User: A tyrosine on a helix of the target, a HEPN domain-containing protein from Enterobacterales, meets two helices of a 63-residue minibinder. What surrounds it?

Target: MPVTPDDFLDLACDFDSAADEMQLRNSVSRAYYSGYLHVIDRVKKAGILLSDAPSGMHDKLINSLNANLCSGLNGGMTPPKQKELAGILHLTKQLRTKADYKLKETVTQYDKDAAIANAREIKSMLP

Starting binder: QSLEEILRALVKADDGSIYTALFVARRIARESGDERFYEAYYRALNSSDKKAALEEFLELIEQ

Expert: That is the target's Tyr110. The site also offers hydrophobic Ile88, Leu91 and Leu95, bordered by charged Glu84, Lys98, Asp111 and Glu121. Every structure and outcome here is computed, and none is measured. Residues numbered above 63 belong to the target; the others we discuss, including all mutations, are the binder's. Each candidate is built on and compared with the current lead, initially the starting binder.

User: What does L10N/Y19E/R26H do? Leu10 grazes Tyr110, Tyr19 rests against Gln94 and Leu95, and Arg26 touches Ile88 while pairing with Glu84 and Glu121.

Expert: It is expected to hurt badly. Asn10 still grazes Tyr110, and His26 trades the salt bridges for a hydrogen bond to Glu84. Glu19 pairs with Lys98 but approaches Glu105 and Asp111, where repulsion may contribute.

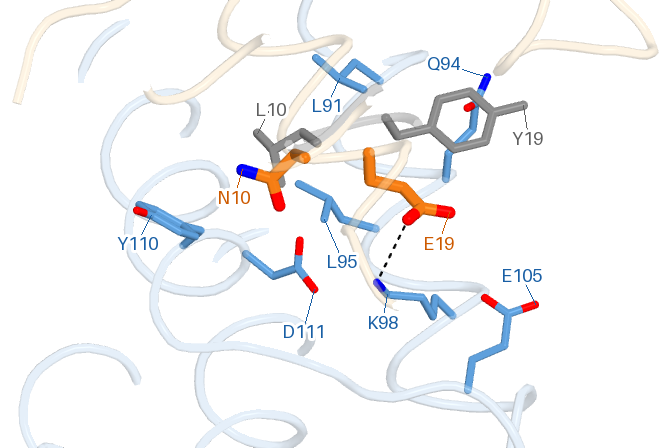
Y19E and L10N near target Lys98 and Tyr110, with old side chains gray, new ones orange and target residues blue. The close-ups each come from a single predicted structure, whose polar contacts are dashed; the text goes by what most predictions agree on, which may be fewer bonds.

User: And Y19E/R30K, both on helix 2? Tyr19 covers Gln94 and Leu95, and Arg30 forms a salt bridge with Glu121.

Expert: This should also hurt greatly. No reliable binding arrangement emerges. Since lysine preserves the charge, replacing the aromatic ring with an acid seems the likelier cause.

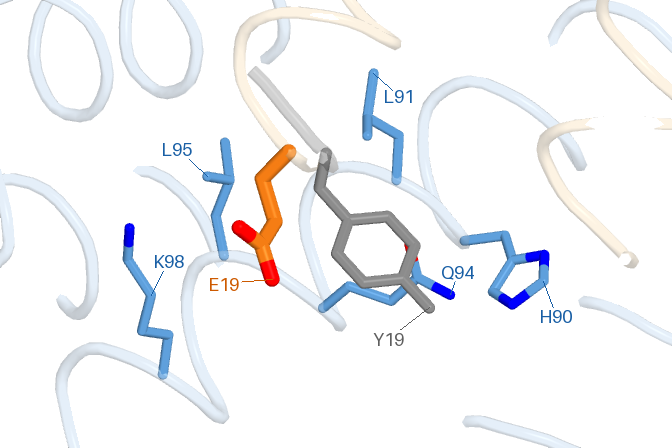
Y19E beside target Gln94, Leu95 and Lys98.

User: What about F23M/R26E/Y41N? Phe23 lies against Ala114, Ala117 and Asn118, Arg26 bridges Glu84 and Glu121, and Tyr41 on helix 3 meets Leu91.

Expert: Expect it to hurt severely. The binder's placement becomes uncertain. Glu26 would plausibly repel both glutamates, while two aromatic contacts are given up.

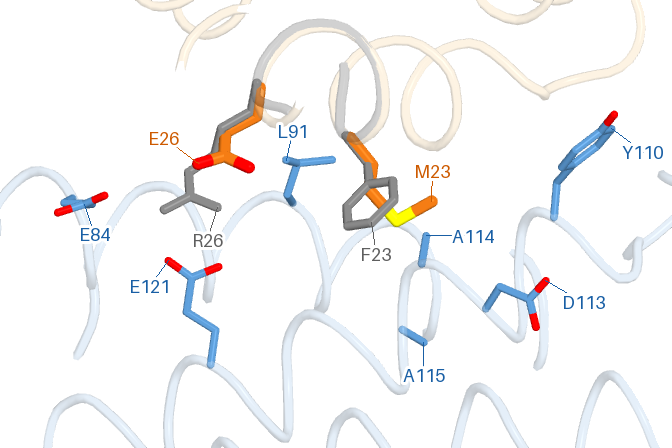
F23M and R26E overlaid on the current lead's pose, near target Glu84, Ala114 and Glu121.

User: How about L10Y/Y38R/Y42E? Leu10 brushes Tyr110; on helix 3, Tyr38 skims Glu84 and Tyr42 leans on Lys83.

Expert: These are expected to hurt substantially, leaving no dependable pose. The new charges look complementary, but perhaps cannot replace the tyrosines' broad surfaces.

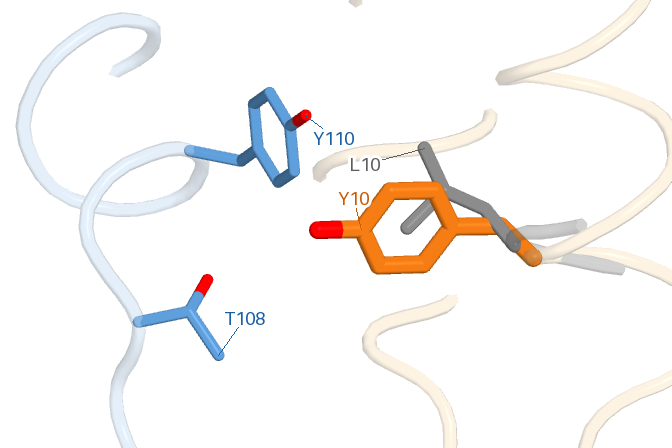
L10Y beside target Thr108 and Tyr110.

User: And A9E/R30K? Ala9 on helix 1 has no lasting target contact, and Arg30 pairs with Glu121.

Expert: This candidate is expected to help, and becomes the current lead. Lys30 keeps the salt bridge, Glu9 brushes Tyr110, and Leu10 now settles against that ring. A snugger fit there may explain the gain, though neither mutation can claim it alone.

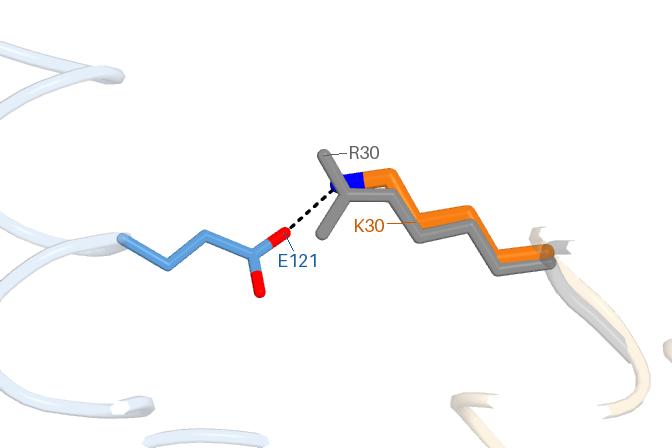
R30K beside target Glu121.

User: With A9E/R30K carried forward, what about L10N/Y19E/L22V? Leu10 contacts Tyr110, Tyr19 spans Leu91, Gln94 and Leu95, and Leu22 meets Leu91.

Expert: It is predicted to hurt heavily. No trustworthy complex forms in the model, possibly because each mutation removes nonpolar surface from the interface.

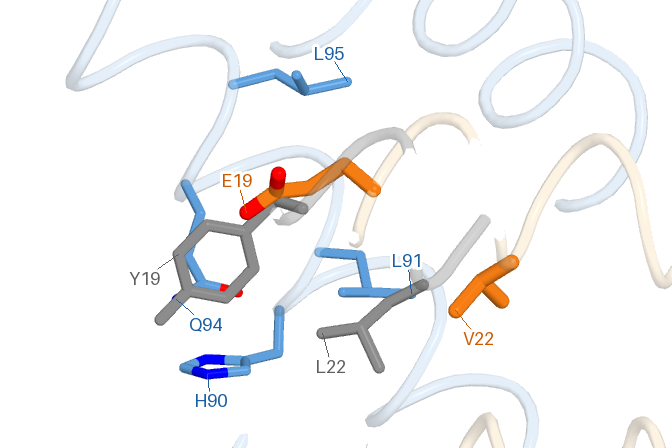
Y19E and L22V near target Leu91 and Leu95.

User: And I6M/Y19E? Ile6 sits against Tyr110, and Tyr19 over the leucine patch.

Expert: The pair is expected to hurt considerably. Met6 still meets Tyr110, but Gln1 and Leu10 lose their hold on it. Glu19 pairs with Lys98, while Gly16's backbone bond to that lysine disappears. Nearby Glu105 may offset the new attraction.

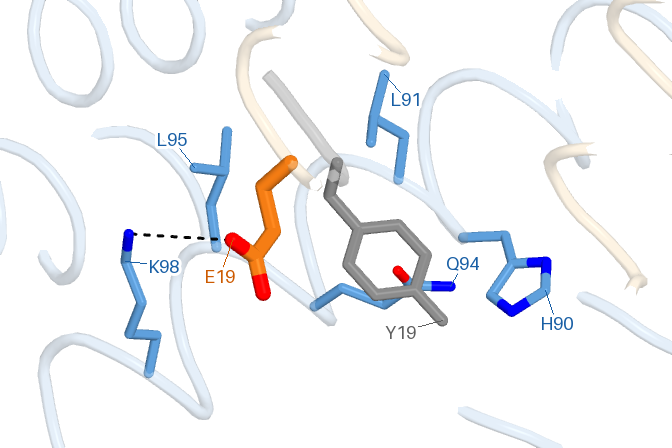
Y19E among target Leu91, Leu95 and Lys98.

User: What happens with L10N/D14P? Leu10 rests on Tyr110, while Asp14, in a loop, has no persistent target partner.

Expert: They should hurt markedly. Asn10 only skims Tyr110, Pro14 finds no partner, and Gly16 loses its bond to Lys98. Weaker hydrophobic packing or a loop constrained by proline could be responsible.

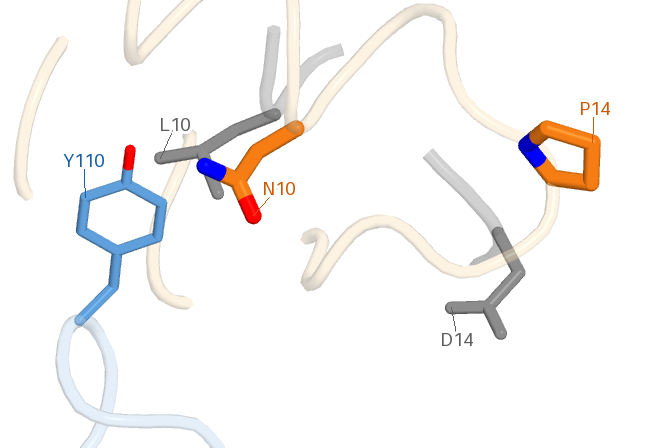
L10N and D14P with target Tyr110.

User: And I6Y/E9D? Ile6 lies against Tyr110, which Glu9 lightly touches.

Expert: This is expected to hurt a great deal. Tyr6 keeps contact, but the shorter Asp9 does not, and Tyr110 loses Gln1's hydrogen bond and Leu10's packing. The bulkier ring may crowd its neighbours.

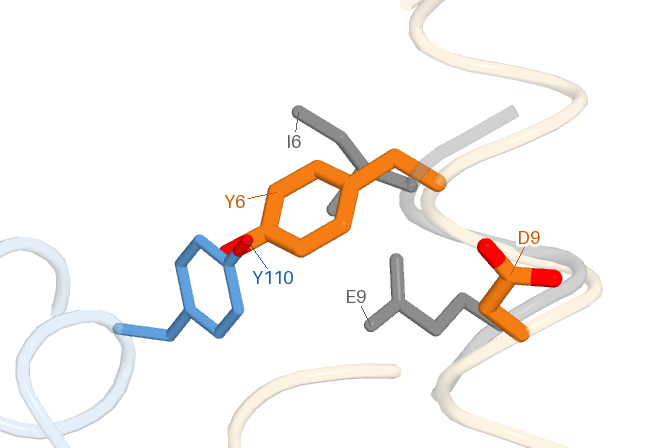
I6Y and E9D around target Tyr110.

User: How does E9K/R26K fare? Glu9 grazes Tyr110; Arg26 reaches Glu84, Ile88 and Glu121.

Expert: Expect it to hurt sharply. Lys9 still grazes Tyr110, but Lys26 retains only the Glu121 bridge. Losing Glu84 and Ile88 may matter, suggesting that positive charge alone is insufficient here.

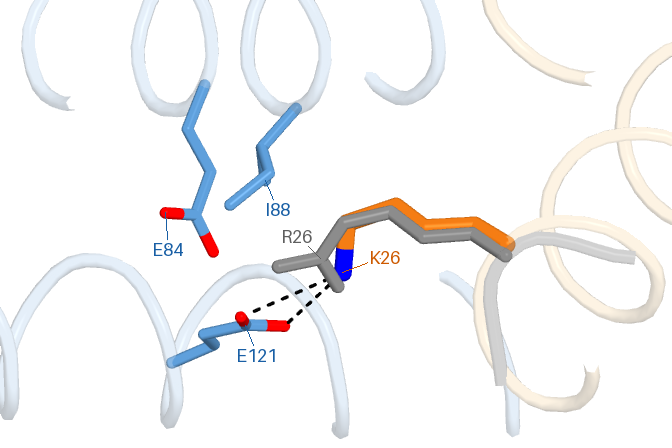
R26K among target Glu84, Ile88 and Glu121.

User: What of I6E/L22Y/K30R? Ile6 meets Tyr110, Leu22 meets Leu91, and Lys30 pairs with Glu121.

Expert: Together they are predicted to hurt badly. Each position keeps its partner, and Glu6 adds a hydrogen bond to Tyr110. However, the binder shifts, losing the Gln1 and Gly16 hydrogen bonds, perhaps to accommodate the larger Tyr22.

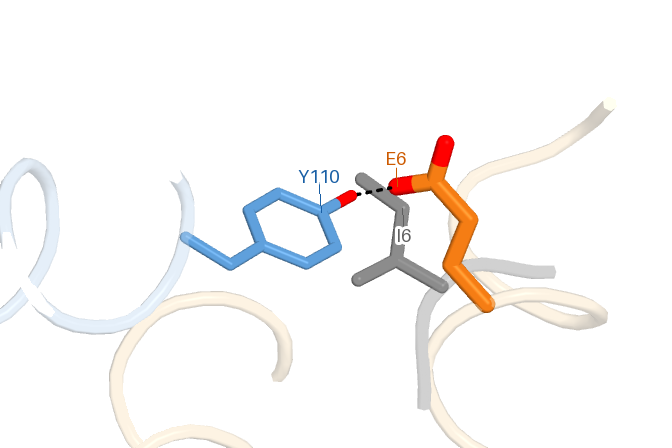
I6E beside target Tyr110.

User: And Y19L/F23T/K30N? Tyr19 covers the leucine patch, Phe23 covers Ala114, Ala117 and Asn118, and Lys30 pairs with Glu121.

Expert: This candidate is expected to hurt severely. Its docking is unresolved, plausibly because helix 2 gives up two rings and a complementary charge.

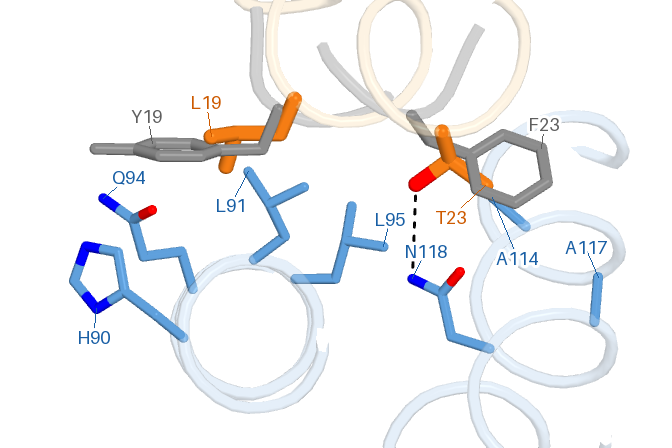
Y19L and F23T near target Leu91, Leu95 and Ala114.

User: What about I6V/R26P/K30R? Ile6 touches Tyr110, Arg26 touches Glu84 and Ile88, and both Arg26 and Lys30 pair with Glu121.

Expert: It should hurt greatly, and no credible pose remains. Proline lacks the backbone hydrogen bond donor a helix needs, so it may distort helix 2 besides removing arginine's contacts.

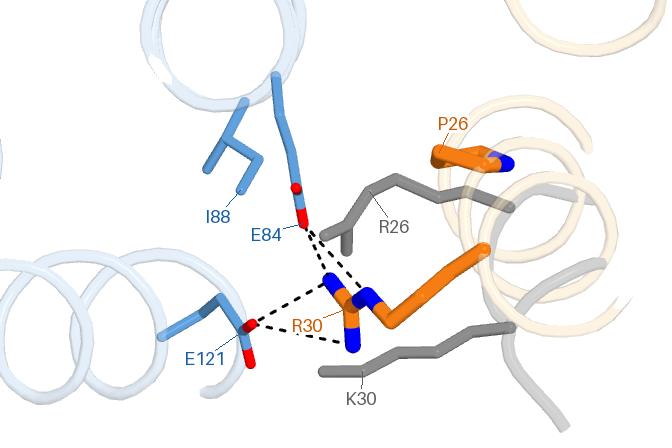
R26P and K30R near target Glu84, Ile88 and Glu121.

User: And Y19M/T20F/F23M? Tyr19 faces the leucines, Phe23 faces the alanines, and Thr20 touches Tyr110 while hydrogen bonding to Asp111.

Expert: These mutations are expected to hurt heavily. The binder cannot be placed reliably. Phenylalanine cannot supply threonine's hydrogen bond, and flexible methionines may fit less well than flat rings.

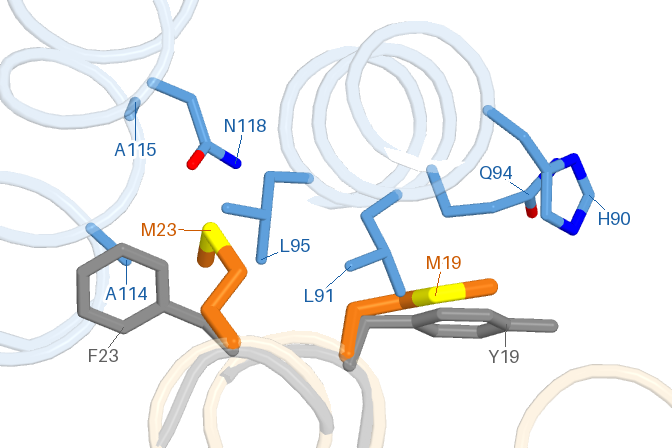
Y19M and F23M overlaid on the current lead's pose, near target Leu91, Leu95 and Ala114.

User: How about T20A/L22V? Thr20 contacts Tyr110 and Asp111, and Leu22 lies on Leu91.

Expert: The prediction is that they hurt substantially. Both smaller residues keep their packing partners, but Ala20 has no hydroxyl for Asp111, and the Gly16–Lys98 and Arg26–Glu84 links disappear. Trimming these side chains may alter how helix 2 sits.

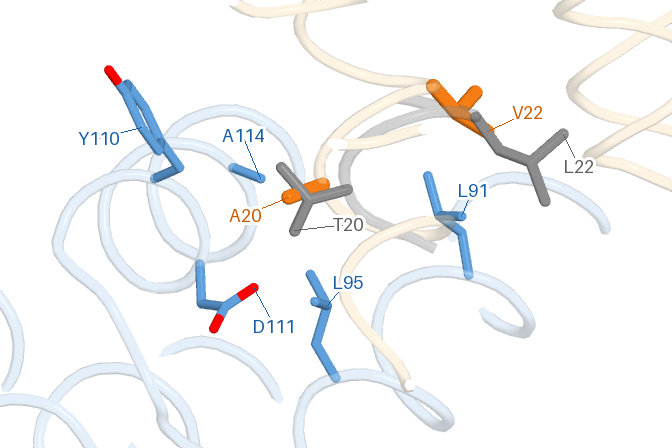
T20A and L22V near target Leu91, Tyr110 and Asp111.

User: And E9D/Y19N? Glu9 brushes Tyr110, and Tyr19 spans Leu91, Gln94 and Leu95.

Expert: Expect this to hurt badly, with no convincing arrangement of the complex. Small, polar asparagine probably covers the leucines poorly, though Asp9 may contribute.

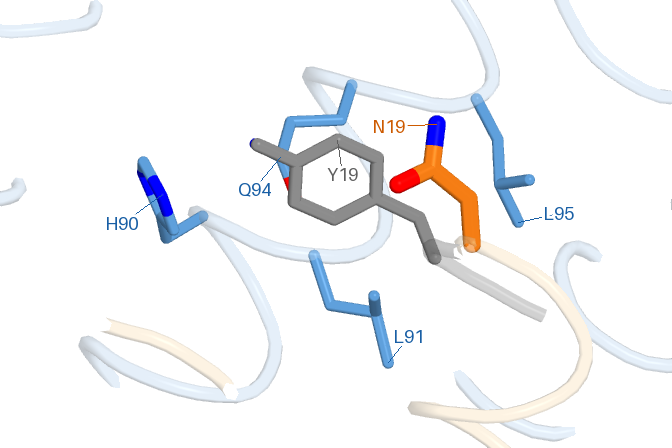
Y19N beside target Leu91, Gln94 and Leu95.

User: What does G16Q/V24A/R26H do? Gly16 bonds to Lys98 through the loop backbone, Val24 has no regular target contact, and Arg26 reaches Glu84, Ile88 and Glu121.

Expert: It is expected to help, making this the current lead. Gln16 keeps the Lys98 bond, rests against Glu105 and hydrogen bonds to Thr106's backbone. His26 lies against Ile88 and Glu84, hydrogen bonding to the latter, while Ala24 stays off the target. Tyr38 also bonds to Glu84, and Glu9 and Lys30 fit closer against their partners. The added loop contacts may drive the gain, but no mutation is isolated, and R26H also appears in a candidate that fares much worse.

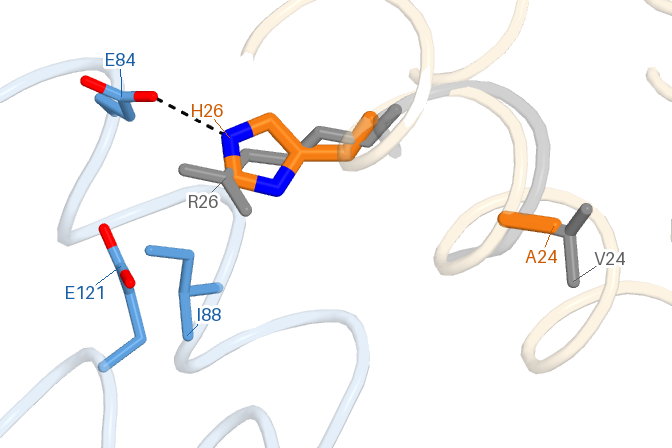
R26H and V24A with target Glu84, Ile88 and Glu121.

User: Which design is best overall?

Expert: The one carrying A9E/G16Q/V24A/R26H/R30K, which together are expected to help greatly relative to the start. Its interface is predicted with confidence.

Final binder: QSLEEILRELVKADDQSIYTALFAAHRIAKESGDERFYEAYYRALNSSDKKAALEEFLELIEQ

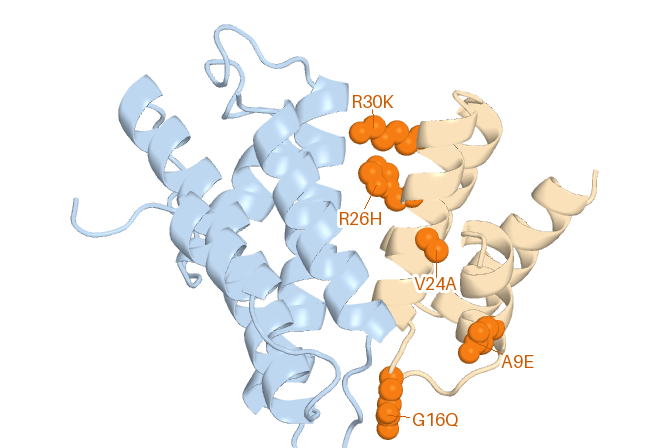
The final complex, with the target pale blue, the binder pale orange and side chains that differ from the start as orange spheres.

User: What does this target want from a binder?

Expert: The predictions favor an aromatic and hydrophobic centre on helix 2: Tyr19 and Leu22 over the target's leucine patch, Phe23 over its alanines, and a small hydroxyl-bearing Thr20 for Asp111. On helix 3, Tyr41 and Leu45 add cover for Leu91. Around Tyr110, they favor aliphatic Ile6 and Leu10, with hydrogen bonds from Gln1 and Glu9.

At the edges, they favor a polar Gln16 reaching the target's loop, a residue at 26 that engages both Glu84 and Ile88, and a positive charge at 30 for Glu121.

Because the mutations come in groups, individual preferences remain inferences. With that limit, the predictions argue against removing the rings at 19 and 23, putting acid at 19 or 26, placing proline in helix 2, making 10 small and polar, or resizing 20 and 22.